# A nanobody against an archaeal type III secretion system chaperone

The surface covered by this nanobody, on an archaeal type III secretion system chaperone, had two kinds of chemistry. One part was a loop crowded with aspartates, beside a helix bearing a tyrosine and a glutamate. The other was a stretch of β-strands with nonpolar side chains and nearby lysines.

Target sequence: MLTLSIVDHIASLLDSVDIKYTREDNVLMMRWKTDHFEDLKIKIVTNKDESWAYIVAPFTNFYEVEETKRMKLAYDMLKESWKANGVKFAIDDDDDIIVIAETNDTDLTGEEVRTLVGHVVHACDTLWEIYPA

Starting nanobody sequence: QVQLVESGGGSVQPGESLRLSCQASGRSVTELIMAWYRQAPGKQRELVARIYPGGGTKYGDSAWGRFTISRDNTRNTVYLQMTSLNVEDTAVYYCNGRIKSEATPGGAEDYWGRGTQVTVSS

Structure prediction before any mutation:
């Protein structure tokens, strides 16, 4: 009796919609050209028990933002998270700024994966626009 | 693979200063999130200070205004300058180096030194 990992399943879904990726262990990596990024890197990873999948774009560390601009950036990230569909801006346990979508949907389709990736891609361009110069 | 060696601990009187050092090997301190943690007997380990690869710093509540983290890239060493020490600063101070893991969200590999004792008593 063989059980596919959620990463194996998601990889097959990406194949089904012709999204290119590379894989190392349980990490799927994608590269996207966007309005603001020539080479946006997006990861798909899981939690330890593989009950959740995450589509993540990591950015710079929050504490490397100029101190006087941190409050406005954090506020803008919260406001944009309210507007966004199926995606959020966050600061992770390492204080890195990230864009992240998540799903525990066992009936996920390839088109739904494409939609989630699209939300992350769009939010990354939003982050670029609000990020202080 | 990454090894961290703390030094500079010792016994001092309240109001005095100490500088702790953490020498790293195996990786450059500019590739790691470097930090000092401390643990007093019966307490949980707590963040004292952190320095990120780009040079940004973060301080824990216990360090506010009294401690400074810094880095010497040529010696591959991170420092904690402690001033105005008081009895409640008595603890084992640990150097930490952290590399983000690509395998899970928020995952990381932590490397710890063995710690150096700081004792503040009259």
């Amino acid at each position: 009796m063989l059980t596919l990992s959620i990463v194996d399943h998601i990889a097959s879904l990406l194949d089904s919609v012709d999204i290119k990726y590379t894989r190392e262990d349980n990490v799927l990596m994608m590269r996207w050209k966007t309005d603001h990024f020539e080479d946006l890197k997006i990861k798909i990873v899981t939690n330890k028990d593989e009950s959740w999948a995450y589509i993540v774009a990591p950015f710079t560390n929050f504490y490397e933002v100029e101190e006087t601009k941190r409050m406005k950036l954090a506020y803008d990230m919260l406001k944009e998270s309210w507007k966004a569909n199926g995606v959020k801006f966050a600061i992770d346990d390492d204080d890195d700024i990230i864009v992240i979508a998540e799903t525990n949907d066992t009936d996920l389709t390839g088109e739904e994966v494409r939609t989630l990736v699209g939300h992350v891609v769009h939010a990354c361009d939003t982050l670029w626009e609000i990020y202080p110069a | 693979q990454v090894q961290l060696v703390e030094s500079g601990g010792g016994s001092v009187q309240p109001g005095e200063s100490l500088r702790l050092s953490c020498q790293a090997s195996g990786r450059s301190v500019t590739e790691l999130i470097m930090a000092w943690y401390r643990q007093a007997p019966g307490k949980q380990r707590e963040l004292v200070a952190r320095i990120y690869p780009g040079g940004g710093t973060k301080y824990g509540d216990s360090a506010w205004g009294r401690f400074t983290i810094s880095r010497d890239n040529t010696r591959n060493t991170v420092y904690l300058q402690m001033t105005s020490l008081n009895v409640e600063d008595t603890a084992v101070y640990y150097c930490n180096g952290r590399i983000k893991s690509e395998a899970t969200p928020g995952g990381a590999e932590d490397y710890w030194g063995r710690g150096t004792q700081v004792t503040v008593s009259s």

Every structure, and the effect of every change, was computed rather than measured. Residues are numbered sequentially along each chain, without an antibody numbering scheme.

## CDR2 against the helix and acidic loop

For the first variant, p.Tyr52Ala, the prediction was impaired binding to the target. In the starting binder, Tyr52 of CDR2 lay against the target's Asn61, Tyr63 and Asp95 and formed a hydrogen bond with Asp95. With alanine there, the binder could not be placed reliably. A methyl group can neither span that surface nor donate a hydrogen bond, which probably explained the loss.

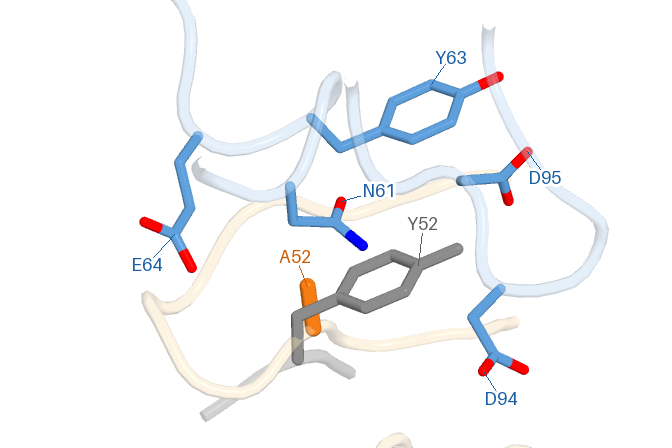
The p.Tyr52Ala change, with the old side chain gray, the new one orange, and target residues Asn61, Tyr63, Glu64, Asp94 and Asp95 blue. These views use one predicted model apiece and draw its polar contacts as dashes; the discussion ignores those that don't recur across predictions.

The change p.Gly54Gln was predicted to make the binder bind worse. Its Gly54 had used the backbone to hydrogen-bond with the target's Glu64, and the glutamine variant gave no dependable complex. Glycine permits backbone angles that strain other residues, so the replacement may have distorted the turn presenting that bond.

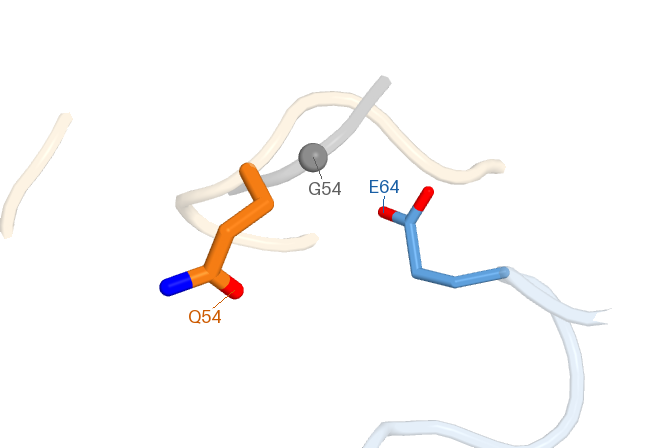
The p.Gly54Gln change beside target residue Glu64.

According to the modelling, p.Pro53Arg likely made a looser binder than the starting design. The binder's Pro53 only grazed the target's Glu64. Arginine could in principle pair with that glutamate, but no trustworthy arrangement emerged. Proline's contribution may have been to hold CDR2 in shape.

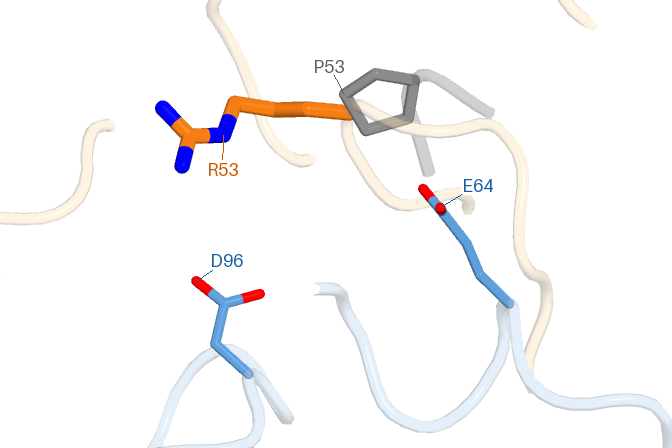
The p.Pro53Arg change with target residues Glu64 and Asp96.

The change p.Gly56Thr weakened predicted binding. The binder's Gly56 had made only glancing contact with the target's Tyr63 and Glu64, and with threonine the binder's placement became uncertain. A branched side chain may have crowded the turn or restricted its backbone.

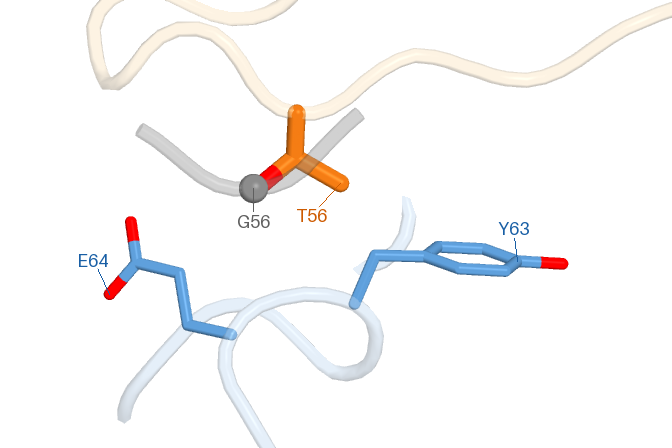
The p.Gly56Thr change near target residues Tyr63 and Glu64.

When introduced into the starting binder, p.Tyr52Asp impaired modelled binding. It removed the ring that had rested on the target's Asn61, Tyr63 and Asp95, and no reliable complex was found. It also put a negative charge where a hydroxyl had bonded to Asp95, so repulsion plausibly accompanied the lost packing.

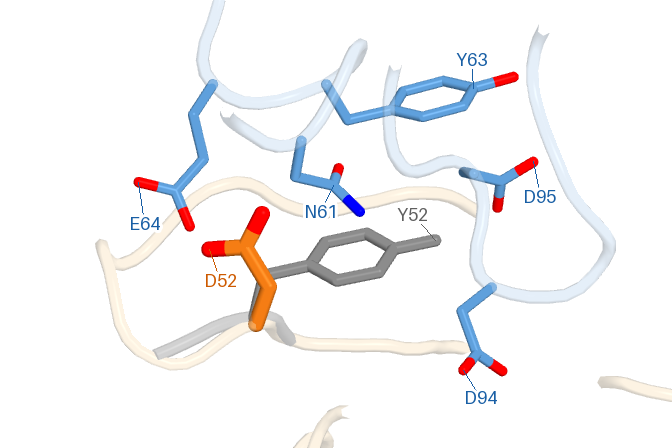
The p.Tyr52Asp variant laid onto the earlier design's pose, with target residues Asn61, Tyr63, Glu64, Asp94 and Asp95.

## Charged side chains of CDR3 and CDR1

With p.Arg98Asp, the binder was expected to bind worse. Its Arg98, in CDR3, had leaned on the target's Asp94 and formed a salt bridge with it. The variant had no well-defined position on the target, consistent with an attraction turning into a repulsion between carboxylates.

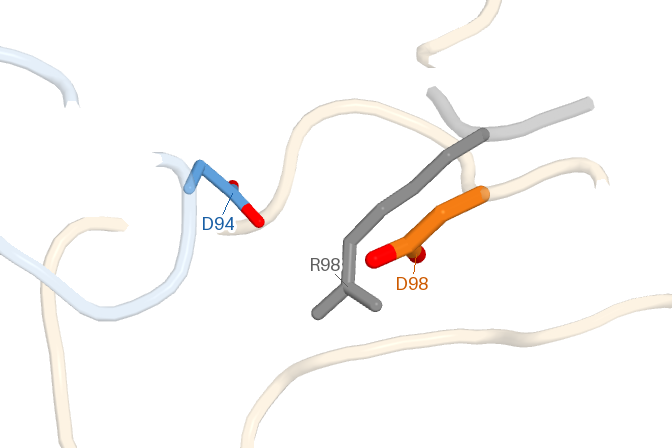
The p.Arg98Asp change beside target residue Asp94.

The pair p.Tyr52Ser+p.Glu102Met was predicted to give a looser binder than the best design so far, still the starting sequence. Serine was too short to reproduce the tyrosine's contacts with the target's Asn61, Tyr63 and Asp95, and uncharged methionine could not keep the salt bridge from binder Glu102 to target Lys43. No convincing complex resulted, and the harm could not be apportioned between the changes.

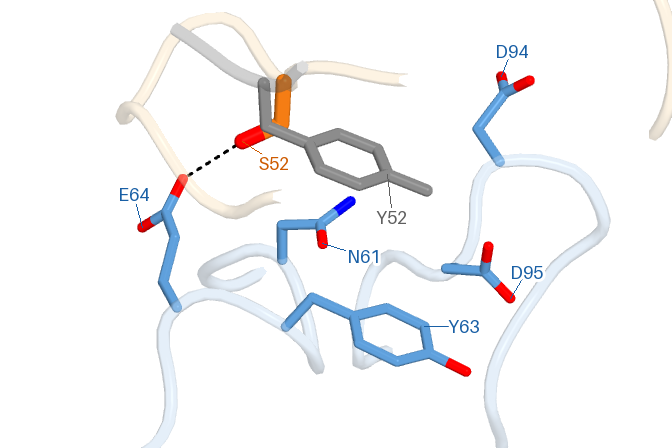
The p.Tyr52Ser change with target residues Asn61, Tyr63, Glu64, Asp94 and Asp95.

The change p.Glu31Ser strengthened predicted binding and was carried forward. Neither glutamate nor serine at this CDR1 position touched the target consistently, and elsewhere the binder's Arg98 stopped packing against the target's Asp94. The contacts therefore did not explain the gain. One possibility was that shedding a negative charge eased long-range repulsion from the acidic target.

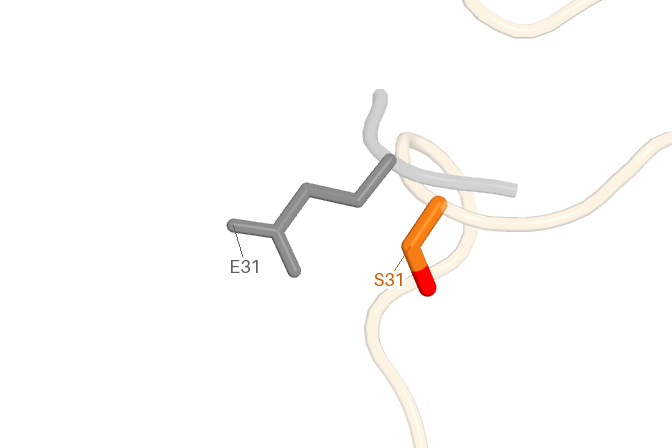
The p.Glu31Ser change, with no target residue close enough to be drawn.

## The target's strands and the edge of CDR1

When introduced alongside Ser31, p.Pro105Tyr greatly improved predicted binding, and this variant became the best design so far. Just before the change, Pro105 in the binder's CDR3 had rested only on the target's Tyr54. Tyrosine reached across target residues Val45, Tyr54, Val56 and Ile100, and its backbone hydrogen-bonded to the backbone of target Thr46. The large ring probably buried more of this nonpolar patch, while replacing proline freed the backbone and supplied an amide hydrogen.

Contacts also appeared elsewhere. The backbones of binder Gly55 and Gly56 bonded to target Glu64, and binder Thr104 settled against target Asn47, suggesting that the whole nanobody sat more snugly.

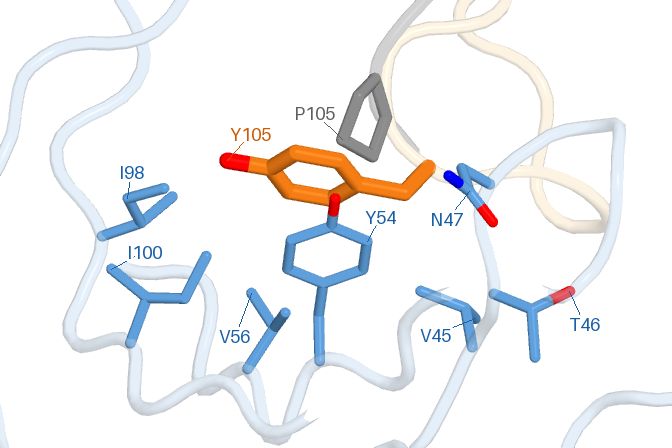
The p.Pro105Tyr change among target residues Val45, Thr46, Asn47, Tyr54, Val56, Ile98 and Ile100.

For p.Thr30Ser, the computed result was essentially unaltered binding, and the change was not kept. Neither side chain at this CDR1 position had a lasting contact with the target, so removing a methyl group presumably disturbed little.

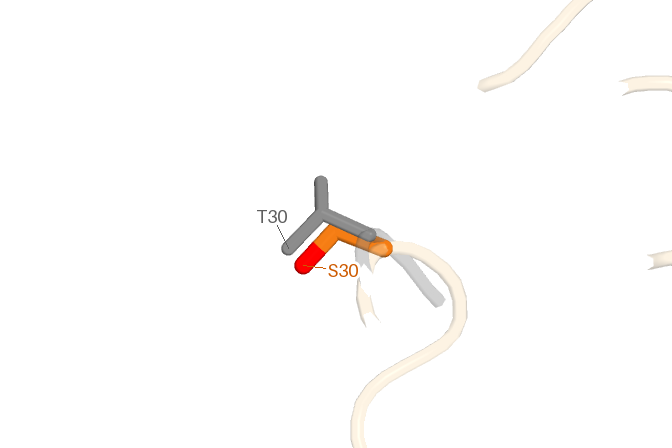
The p.Thr30Ser change, with no target residue near enough to show.

## Around the target's Asp94 and Asp95

The change p.Tyr52Phe was predicted to make the binder bind worse than the best design so far. Phenylalanine preserved the packing against target Asn61, Tyr63 and Asp95 but lost the hydrogen bond to Asp95. The binder's Lys100 also ceased to pack against target Asp94. Because the two aromatic residues differ only by a hydroxyl, this comparison suggested that the bond to the carboxylate mattered in its own right.

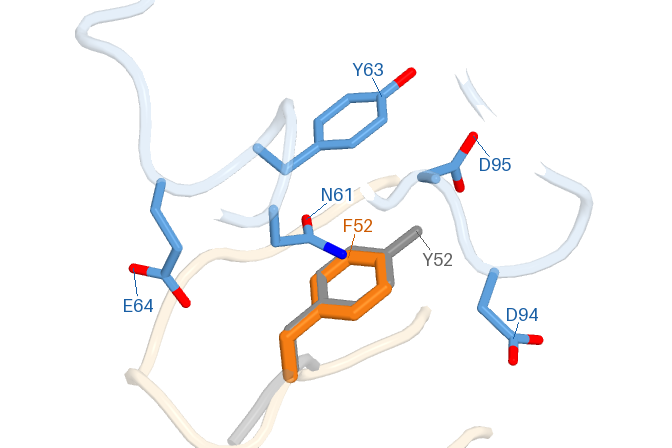
The p.Tyr52Phe change with target residues Asn61, Tyr63, Glu64, Asp94 and Asp95.

In the prediction, p.Tyr52Arg made a far looser binder. The tyrosine's contacts with target Asn61, Tyr63 and Asp95 gave way to a complex too uncertain to interpret. A positive charge might seem suited to an acidic loop, but long, flexible arginine apparently could not substitute for a flat ring holding a hydroxyl in place.

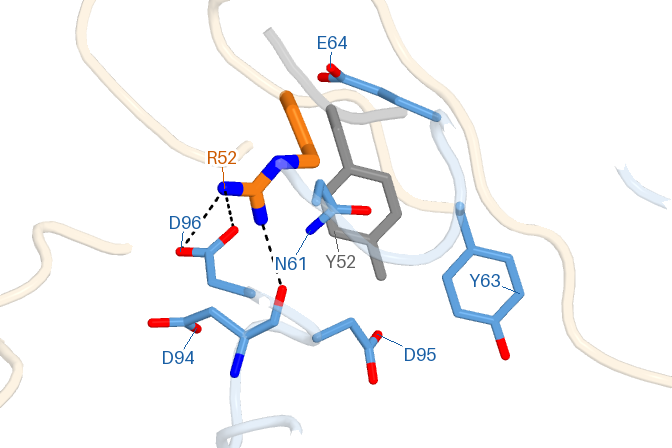
The p.Tyr52Arg change with target residues Asn61, Tyr63, Glu64, Asp94, Asp95 and Asp96.

Together, p.Ile33Phe+p.Tyr52Arg sharply weakened modelled binding. The binder's Ile33, in CDR1, had lain against target Asp94, next to the Asp95 held by binder Tyr52. The variant found no credible seat on the target. Arginine alone had already been very damaging, so phenylalanine evidently offered no rescue, although its own effect remained unknown.

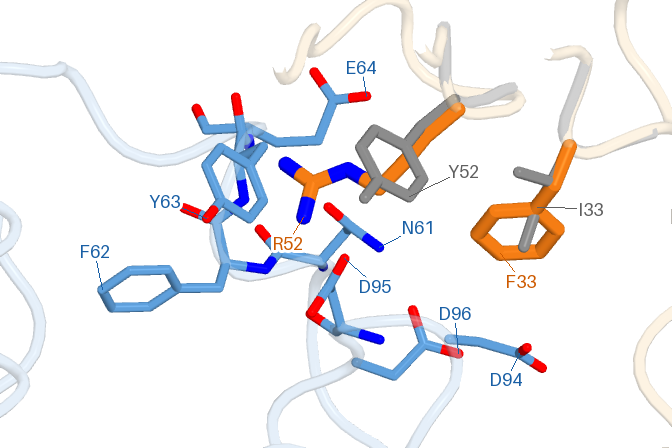
The p.Ile33Phe+p.Tyr52Arg variant laid onto the earlier design's pose, with target residues including Asn61, Tyr63, Asp94 and Asp95.

## The tip of CDR3

When introduced into the binder carrying Ser31 and Tyr105, p.Ser101Asn+p.Thr104Tyr improved predicted binding, and both changes were kept. Binder position 101 had no persistent target contact before or after. Binder Thr104 had touched the target's Asn47 and Lys48, whereas Tyr104 lay against Lys48 alone, and binder Lys100 lost its packing against target Asp94. An aromatic ring can sit favorably along a lysine side chain, which may have helped. Asparagine might also have influenced the loop's shape, and neither change was tested alone.

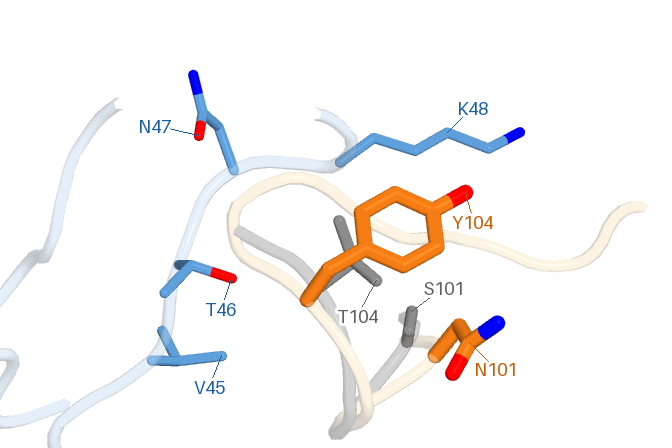
The p.Ser101Asn+p.Thr104Tyr changes near target residues Val45, Thr46, Asn47 and Lys48.

For p.Tyr105Pro, the prediction was severely impaired binding relative to this new best design so far. The binder's Tyr105 had covered target Tyr54, Val56 and Ile100 and shared a backbone hydrogen bond with Thr46. Proline reached only target Val45 and Tyr54, without that bond. Binder Lys100 also traded a salt bridge with target Asp94 for simple packing. The reversal supported the inference that broad nonpolar coverage and backbone pairing suited this patch.

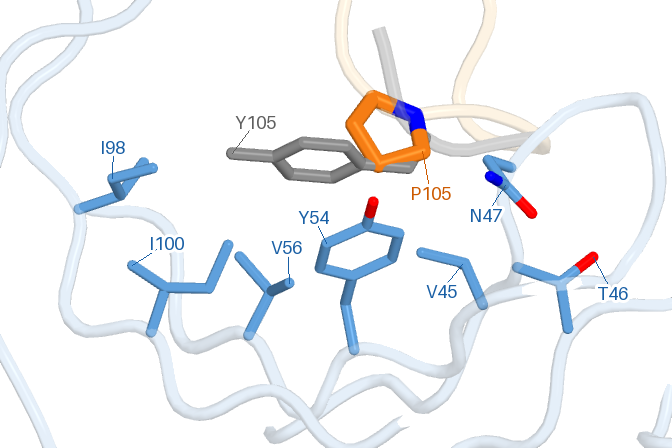
The p.Tyr105Pro change among target residues Val45, Thr46, Asn47, Tyr54, Val56, Ile98 and Ile100.

## Across the helix, strands and acidic loop

With p.Tyr52Leu, the binder was expected to bind far worse. Leucine touched target Asn61 and Glu64, giving up the tyrosine's packing with Tyr63 and Asp95 and its hydrogen bond to Asp95. Binder Gly55 and Gly56 lost their bonds to target Glu64. Binder Arg50 gained a hydrogen bond to the backbone of target Asp94, and binder Arg98 and Lys100 packed against that aspartate, but these additions did not compensate. Nonpolar bulk alone seemed insufficient to seat CDR2.

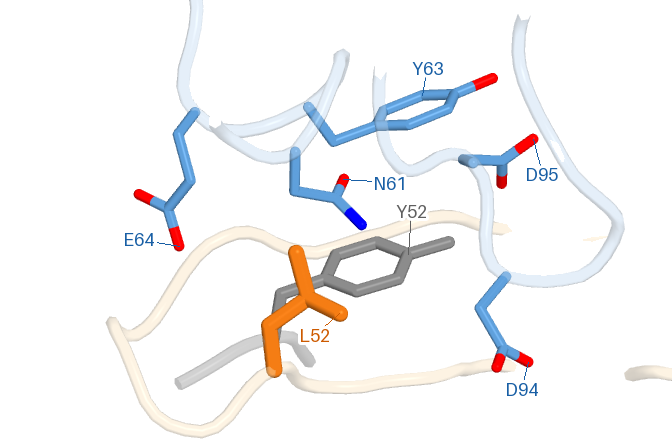
The p.Tyr52Leu change with target residues Asn61, Tyr63, Glu64, Asp94 and Asp95.

The modelling indicated that p.Tyr105Ser likely made a much looser binder. Serine merely brushed target Thr46 and Lys48, losing the backbone bond to Thr46 and the packing against Tyr54, Val56 and Ile100. Binder Tyr104 moved from target Lys48 to target Tyr54, and binder Glu102 gained a backbone hydrogen bond to target Lys43, while binder Gly55 and Gly56 released target Glu64. Serine has the amide hydrogen that proline lacks, so an ordinary backbone was apparently not enough without the large side chain to anchor it.

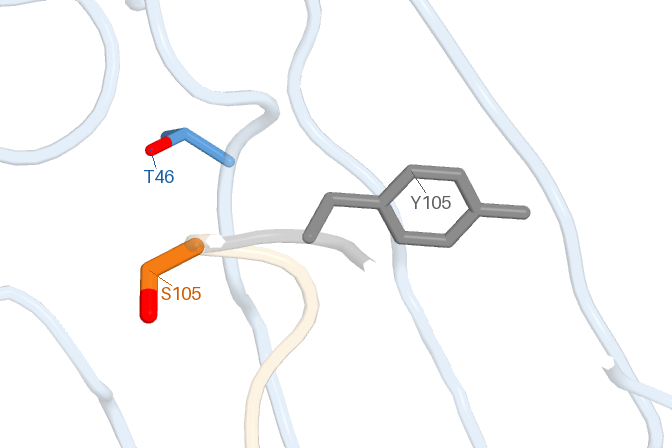
The p.Tyr105Ser change beside target residue Thr46, with the old binder laid onto the new pose.

The change p.Lys100Asp greatly weakened predicted binding. The binder's Lys100, in CDR3, had formed salt bridges with the target's Asp92, Asp94 and Asp96. With aspartate, no dependable complex emerged. Placing a short, negative side chain in that cluster probably both removed the attraction and introduced repulsion.

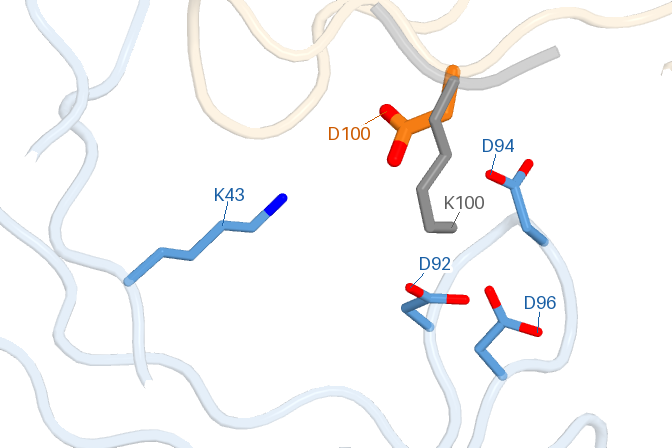
The p.Lys100Asp change with target residues Lys43, Asp92, Asp94 and Asp96.

## The whole interface

The best design overall carried p.Glu31Ser+p.Ser101Asn+p.Thr104Tyr+p.Pro105Tyr. It was predicted to bind far better than the starting nanobody, and its interface was modelled with confidence.

Final sequence: QVQLVESGGGSVQPGESLRLSCQASGRSVTSLIMAWYRQAPGKQRELVARIYPGGGTKYGDSAWGRFTISRDNTRNTVYLQMTSLNVEDTAVYYCNGRIKNEAYYGGAEDYWGRGTQVTVSS

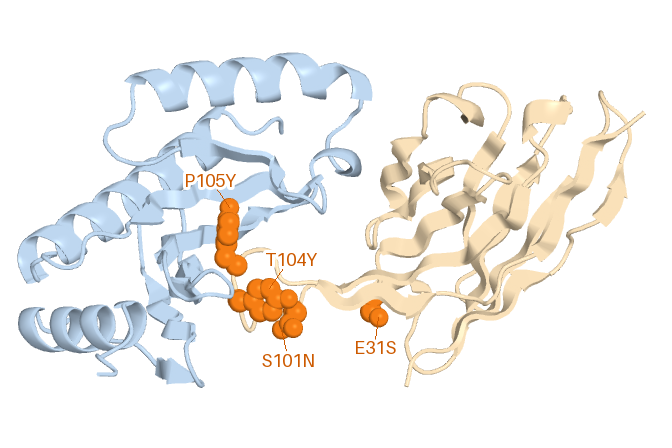
The final complex, with the target pale blue, the binder pale orange, and side chains that differ from the start as orange spheres.

The predictions favored a tyrosine anchor on each part of the target's surface. At binder position 52, both the ring and the hydroxyl directed at target Asp95 appeared useful, and every replacement tried fared worse. At binder position 105, a large aromatic side chain over the nonpolar strands, with backbone pairing to target Thr46, was strongly preferred to proline or serine. Binder Asn101 and Tyr104 were favored as a pair.

Facing the acidic loop, the favored design kept positive side chains at binder Arg98 and Lys100. Its Arg50 and Lys58 paired with target Asp95, its Glu102 paired with target Lys43, and its Ile33 rested on target Asp94, though none of these was varied alone. The predictions also favored keeping binder Pro53, Gly54 and Gly56 in the turn that offered its backbone to target Glu64, and serine over glutamate at binder position 31. They argued against adding bulk to that turn, shrinking either anchor, or pointing negative charge at the target's aspartates.